# Editing an antibody Fv against flavodoxin

Target, bacterial flavodoxin: MKIAIRYYSKFGHSAQMAQVIGDVMGVKPESIETPLTEEVDILFVGAGLFLGKVNGGIKDFARSLNPQKVKKVVCFGSSAIVNSPVPQLRSIFEDLGFSVATESFSCHGSMGPIYGGHPNADDLQSLREFVSRNYK

Starting Fv, numbered sequentially along each chain: VH: QVQLQQSAAELARPGASVKMSCKASGYTFAAFIIHWIKQRPGQGLEWIGYIDLEDGDKEYNQKFRDKTTLTADKSSSTAYMQLSSLTSEDSAVYYCARLPHEYDYESYWGQGTLVTVSA VL: QAVVTQESALTTSPGETVTLTCRSSTGAVTAGNYPNWVQEKPDHLFTGLIGGTSIRIPGVPARFSGSLIGDKAALTITGAQTEDEAIYFCALVYNGNLVFGGGTKLTVL

The structures and binding effects described here, however plausible, were computed rather than measured.

## 1. VH Y50H/D52N/E102Q

In the starting Fv, VH Tyr50 lay against the target's Phe50 and Leu51, and VH Asp52 formed a salt bridge with its Lys10. VH Glu102 touched target Leu49, Phe50 and Leu51 and hydrogen-bonded to the backbone of Leu51 and Gly52.

The change seemed to hurt predicted binding badly. No reliable complex emerged, suggesting that at least one of these side chains mattered greatly. The starting Fv remained the working design.

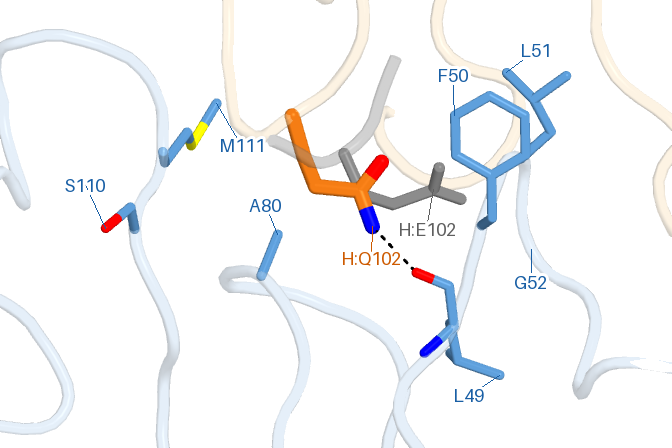
VH E102Q near target Leu49 to Gly52, with the old side chain gray, the new one orange and the target blue. Each close-up shows one of several predicted models, with close polar atoms joined by dashes; the text counts only contacts that most of the models share.

## 2. VH D104N/Y105F and VL N97Q

VH Asp104 grazed target Met111, VH Tyr105 rested on target Gly112 and Pro113, and VL Asn97 had no lasting contact.

Predicted engagement of the target intensified, and this variant became the working design. None of the new residues held a contact, so the cause was unclear. It may have been indirect: VH Glu59 gained a salt bridge to target Lys53, and VH Tyr103 reached target Ala80.

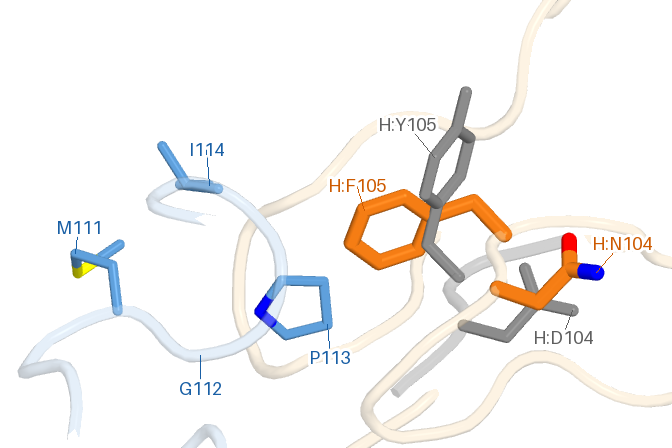
VH Y105F and D104N near target Met111 to Ile114.

## 3. VH D57V/Y103M and VL N95R

VH Asp57 paired with target Lys10 and hydrogen-bonded to target Asn55. VH Tyr103 touched target Phe11, His13 and Ala80, while VL Asn95 made only glancing contacts.

Predicted binding was lower, and the edits were dropped. VL Arg95 reached target Gln88, but VH Met103 lost Ala80 and VH Val57 could make neither polar interaction. Removing an acid beside the lysine probably contributed.

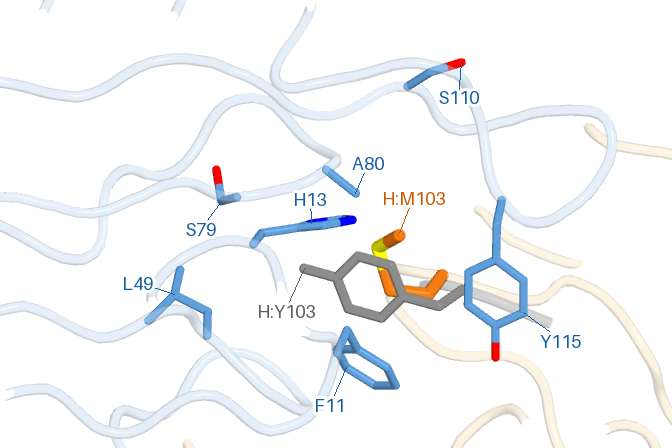
VH Y103M near target Phe11, His13 and Ala80.

## 4. VH A31S/H101Y/N104D

VH Ala31 touched target Lys10 and Phe11, VH His101 lay against target Phe11 and Phe50, and VH Asn104 had no regular partner.

Modelled binding strength seemed lower than for the working design. VH Ser31 kept only faint contact, while VH Tyr101 and Asp104 held none. Tyrosine may have been too large for the space beside the target's phenylalanines.

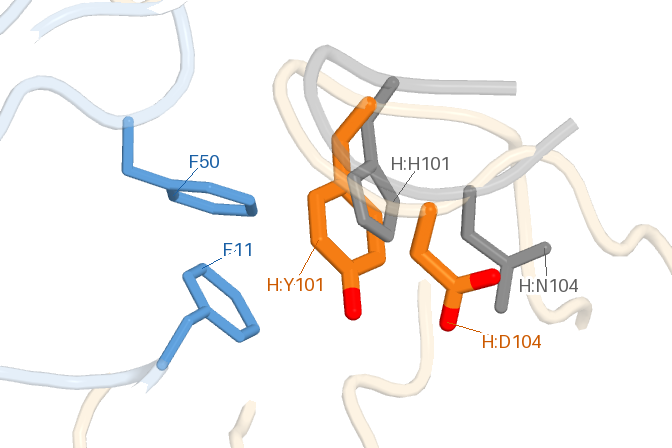
VH H101Y and N104D with target Phe11 and Phe50.

## 5. VH I33F/H35N/F105N

VH Ile33 touched target Phe50, VH His35 brushed target Leu51, and VH Phe105 made no stable contact.

The prediction placed this variant about level with the working design, which was retained. VH Phe33 spread across target Lys10, Phe11 and Phe50, while neither new asparagine engaged. VH Glu102 lost its bond to target Gly52, so gains and losses may have cancelled.

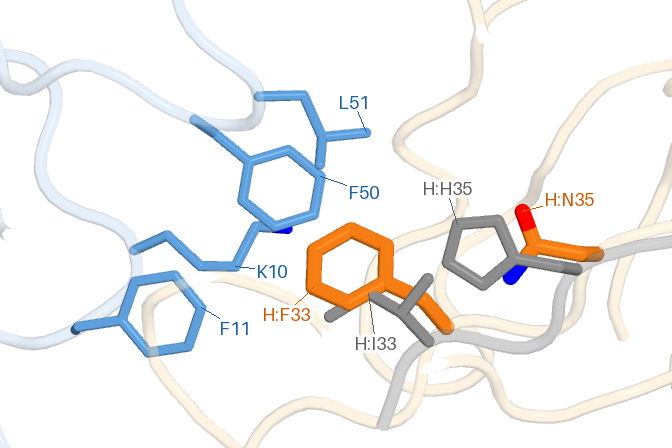
VH I33F and H35N near target Lys10, Phe11, Phe50 and Leu51.

## 6. VH Y50W/E102Y and VL G96M

All three original residues met target Leu51: VH Tyr50 by packing, VH Glu102 by a hydrogen bond to its backbone, and VL Gly96 backbone to backbone.

The change seemed to hurt severely in the model, and no dependable binding arrangement was found. Larger side chains probably crowded this target loop, though no single edit could be blamed.

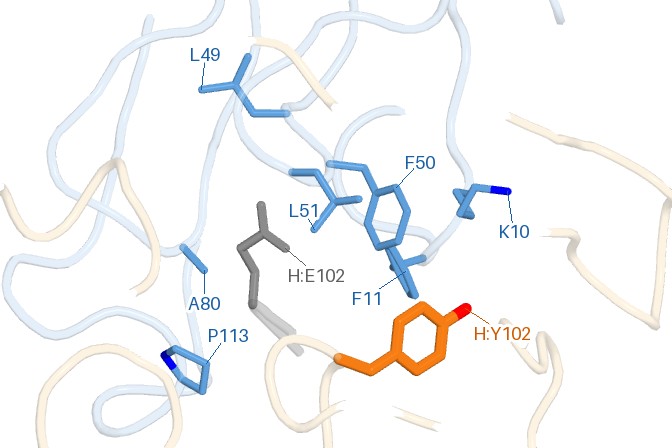
VH E102Y, overlaid on the earlier design's pose, near target Leu49, Phe50 and Leu51.

## 7. VH D52E/E59L/Y103M

VH Asp52 and Glu59 formed salt bridges with target Lys10 and Lys53, respectively. VH Tyr103 touched target Phe11, His13 and Ala80.

Computed engagement waned. VH Met103 exchanged target Ala80 for Ser110, and both bridges disappeared. VH Glu52 kept its charge yet only grazed Lys10, suggesting that side-chain length mattered too.

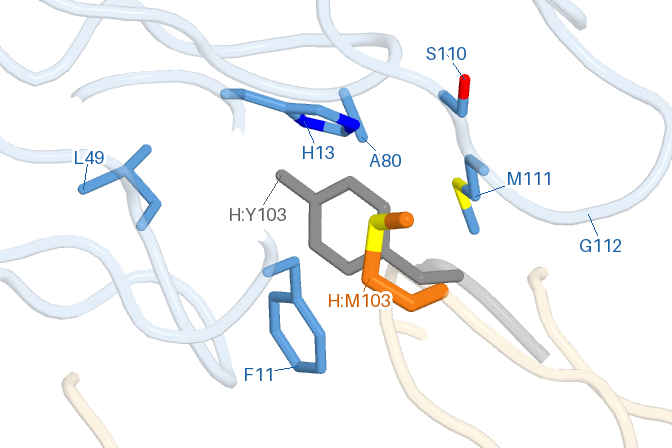
VH Y103M near target Phe11, His13 and Ser110.

## 8. VH F105Y and VL Y34F/I55N

VL Tyr34 brushed target Ile81, while VH Phe105 and VL Ile55 had no persistent contacts.

Predicted binding was about steady, and the edits were not kept. VH Tyr105 reached target Ile114, and neither new VL residue engaged. These positions appeared tolerant, and the tyrosine's return suggested that its removal alone did not explain step 2.

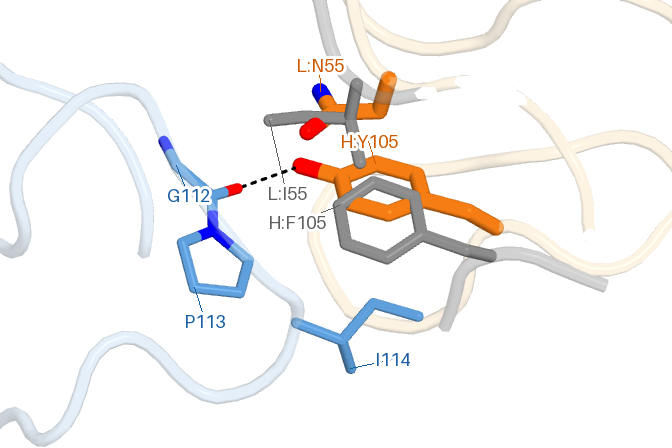
VH F105Y and VL I55N near target Gly112, Pro113 and Ile114.

## 9. VH Y50F and VL G32S/V93I

VH Tyr50 lay against target Phe50 and Leu51, VL Val93 also touched Leu51, and VL Gly32 skimmed target Ile81 and Asn83.

Expected binding strength seemed lower than for the working design. The packing survived and VL Ser32 added a hydrogen bond to target Asn83, so the contacts did not explain the decline.

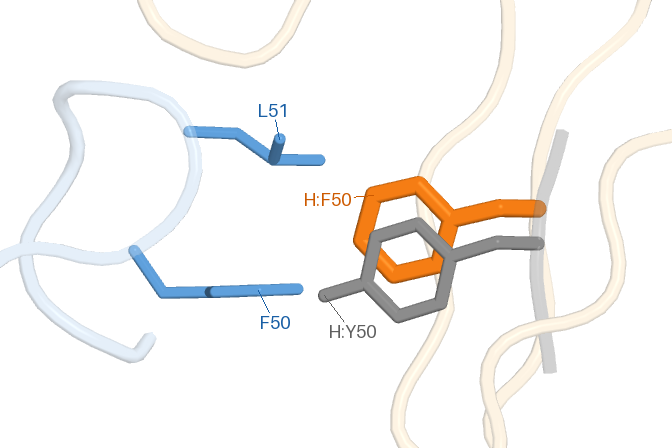
VH Y50F beside target Phe50 and Leu51.

## 10. VH H101N and VL V93A/L98Y

VH His101 touched target Phe11 and Phe50, VL Val93 touched target Leu51, and VL Leu98 had no lasting contact.

The prediction placed this variant above the working design, which it replaced. VH Asn101 kept target Phe50, VL Ala93 and Tyr98 both met target Leu51, and VH Asp55 gained a hydrogen bond to target Tyr8. A small residue beside an aromatic ring may have cradled the leucine better, although the edits were not tested separately.

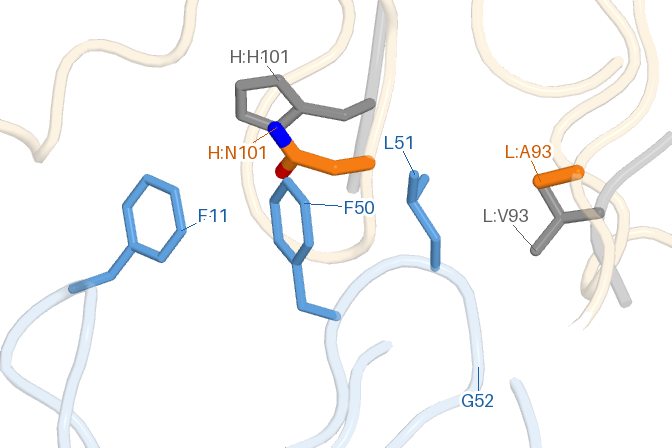
VH H101N and VL V93A near target Phe11, Phe50 and Leu51.

## 11. VH I33T/Y103R and VL Y98K

VH Ile33 touched target Phe11 and Phe50, VH Tyr103 met target Phe11 and His13, and VL Tyr98 lay on target Leu51.

The change seemed to hurt computed binding. VH Thr33 lost Phe11 and VH Arg103 lost His13, though VL Lys98 still reached Leu51. These more polar side chains probably suited the largely hydrophobic surface less well.

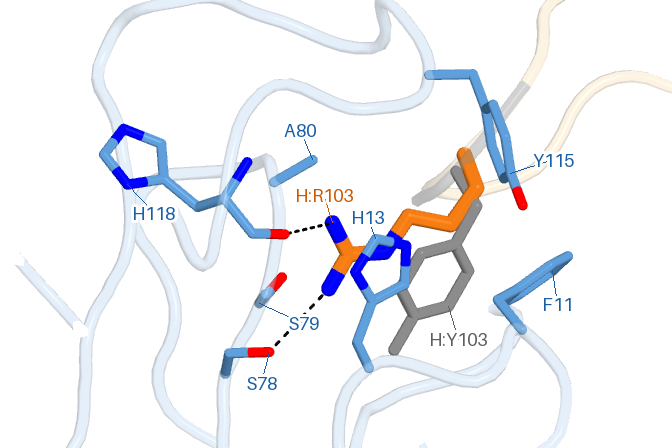
VH Y103R near target Phe11, His13 and Ala80.

## 12. VH Y50L/N101L and VL G32R

VH Tyr50 and Asn101 both touched target Phe50, and VL Gly32 grazed target Val82.

Predicted engagement waned sharply. Both leucines kept Phe50, and VL Arg32 bonded to the backbone of target Gly52. The new contacts did not explain so large a fall, but losses elsewhere hinted at a shifted fit: VH Glu102 stopped packing against target Leu51, and VH Asp55 lost target Tyr8.

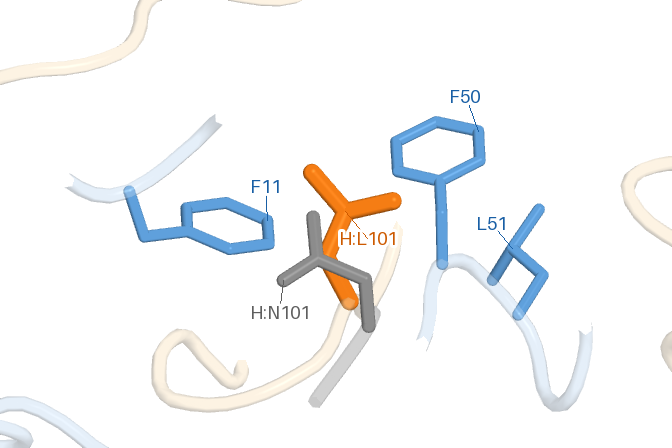
VH N101L near target Phe11, Phe50 and Leu51.

## 13. VH D55Y and VL I55V/Y98R

VH Asp55 hydrogen-bonded to target Tyr8, VL Tyr98 rested on target Leu51, and VL Ile55 had no regular partner.

Modelled binding was much lower. VH Tyr55 lost the hydrogen bond, VL Val55 merely brushed target Ile114, and VL Arg98 stayed against Leu51 while VL Asn95 lost its backbone bond there. The missing bonds and a charge beside the leucine were plausible causes.

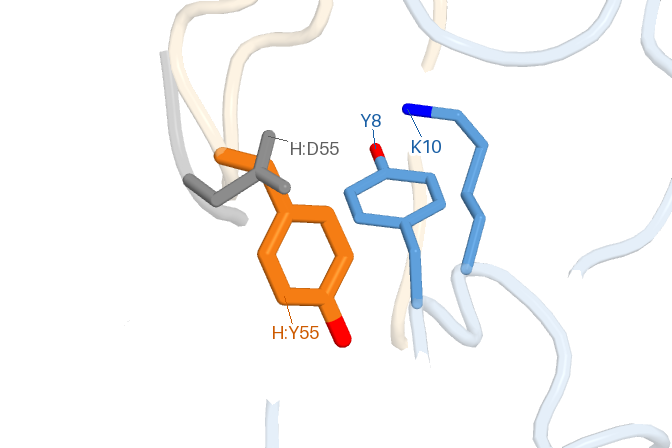
VH D55Y near target Tyr8 and Lys10.

## 14. VH F29S/F32I/Y103S

VH Phe29 and Phe32 made no stable target contacts, while VH Tyr103 touched target Phe11 and His13.

Predicted binding strength seemed higher than for the working design, and all three edits were carried forward. VH Ser103 kept Phe11 and formed a backbone-to-backbone hydrogen bond with target Gly112. Unlike the longer methionine and arginine, serine may have let its loop settle closer. VH Ser29 and Ile32 stayed out of contact but could have helped indirectly.

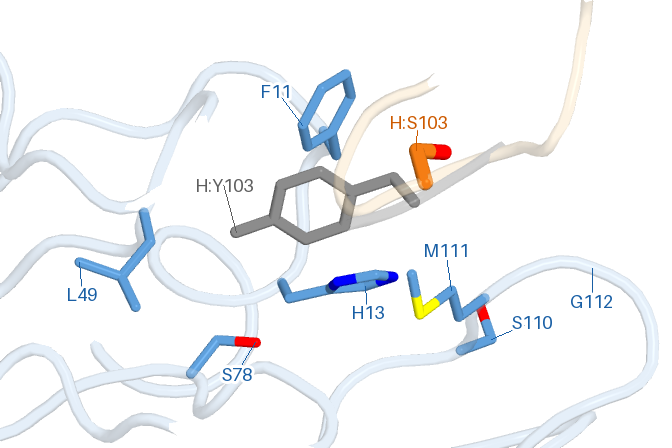
VH Y103S near target Phe11, His13 and Gly112.

## 15. VH Y50F/N101P and VL G96D

VH Tyr50 touched target Phe50, VH Asn101 met target Phe11 and Phe50, and VL Gly96 bonded to the backbone of target Leu51.

The prediction placed this variant far below the working design. VH Phe50 kept its contact, but VH Pro101 moved to target Leu51 and Met111. VL Asp96 took over target Lys53 from VH Glu59. Both VL Asp96 and VH Glu102 lacked the earlier bonds to Leu51's backbone, perhaps because adding proline and removing glycine reshaped their loops.

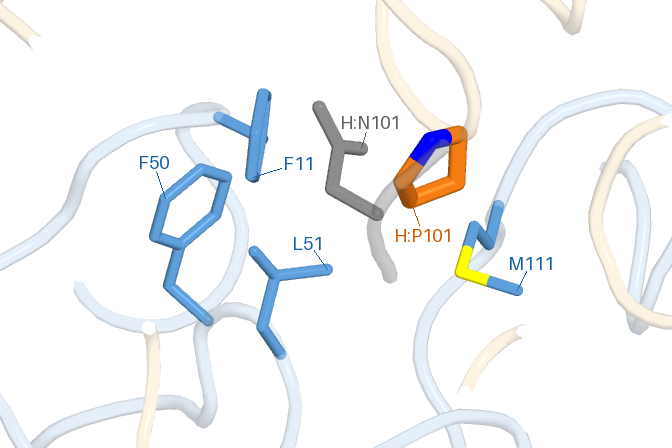
VH N101P near target Phe11, Phe50, Leu51 and Met111.

## 16. VH P100Y and VL A93V/Y98D

VH Pro100 brushed target Leu51, against which VL Ala93 and Tyr98 both rested.

The change seemed to hurt predicted binding greatly. VH Tyr100 packed and hydrogen-bonded with target Met111, and VL Val93 kept Leu51, but VL Asp98 scarcely reached it. Trading an aromatic wall for a short acid probably left the leucine poorly covered.

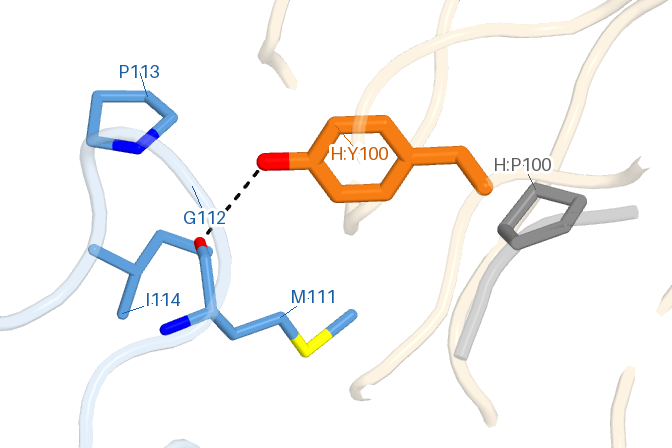
VH P100Y near target Met111 to Ile114.

## 17. VH H35L/E102L and VL A93M

VH His35 skimmed target Phe50 and Leu51, and VL Ala93 touched Leu51. VH Glu102 lay along that target loop, bonding to the backbone of Leu51 and Gly52.

Computed engagement waned steeply. VH Leu102 and VL Met93 still touched the loop, while VH Leu35 did not. The glutamate's hydrogen bonds were gone, as was the bond from VH Ser103 to target Gly112. Hydrophobic contact apparently could not replace them.

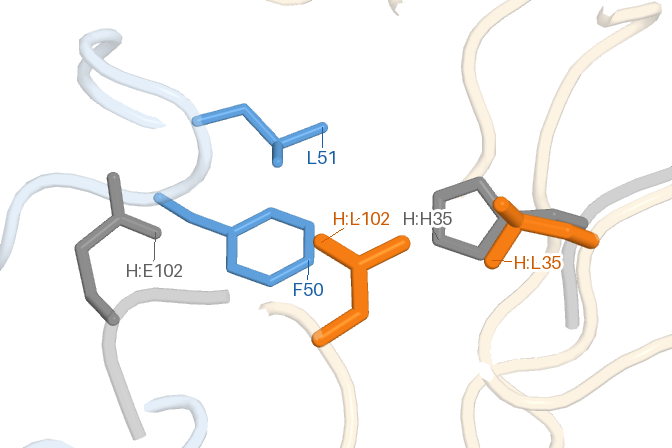
VH E102L and H35L near target Phe50 and Leu51, with the old binder overlaid on the new pose.

## What flavodoxin wants from a binder

The best design came from step 14 and was predicted to bind far better than the start. It carried VH F29S/F32I/H101N/Y103S/D104N/Y105F and VL V93A/N97Q/L98Y.

Final Fv: VH: QVQLQQSAAELARPGASVKMSCKASGYTSAAIIIHWIKQRPGQGLEWIGYIDLEDGDKEYNQKFRDKTTLTADKSSSTAYMQLSSLTSEDSAVYYCARLPNESNFESYWGQGTLVTVSA VL: QAVVTQESALTTSPGETVTLTCRSSTGAVTAGNYPNWVQEKPDHLFTGLIGGTSIRIPGVPARFSGSLIGDKAALTITGAQTEDEAIYFCALAYNGQYVFGGGTKLTVL

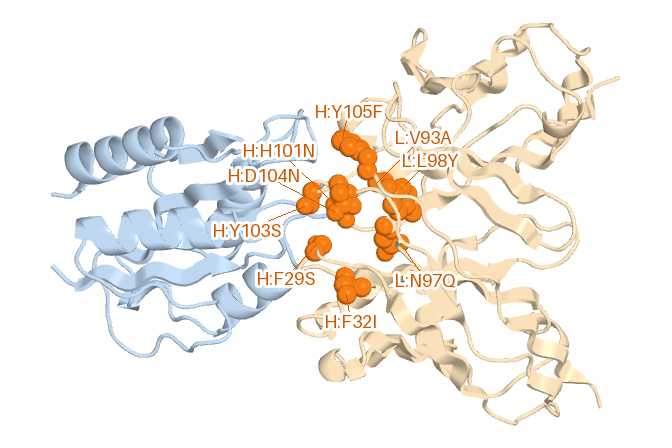
The final complex, with flavodoxin pale blue, the Fv pale orange and side chains that differ from the start as orange spheres.

The predictions favored close, largely uncharged cover for target Phe11, Phe50 and Leu51. VH Ile33 and Asn101 met both phenylalanines, VH Tyr50 lay on target Phe50, and small VL Ala93 joined aromatic VL Tyr98 around the leucine.

They also favored hydrogen bonds to the target's backbone: from VH Glu102 to Leu51 and Gly52, from the backbones of VL Asn95 and Gly96 to Leu51, and from that of compact VH Ser103 to Gly112. Acids suited the polar edge, where VH Asp52 and Asp57 paired with target Lys10, VH Glu59 with target Lys53, and VH Asp55 with target Tyr8.

Because edits came in groups, each warning is an inference. The predictions argued against replacing VH Tyr50, VH Glu102, VL Gly96 or the edge acids, against charge at VL 98, and against tyrosine, leucine or proline at VH 101. Extra contacts alone were a poor guide, as several variants gained them while predicted binding fell.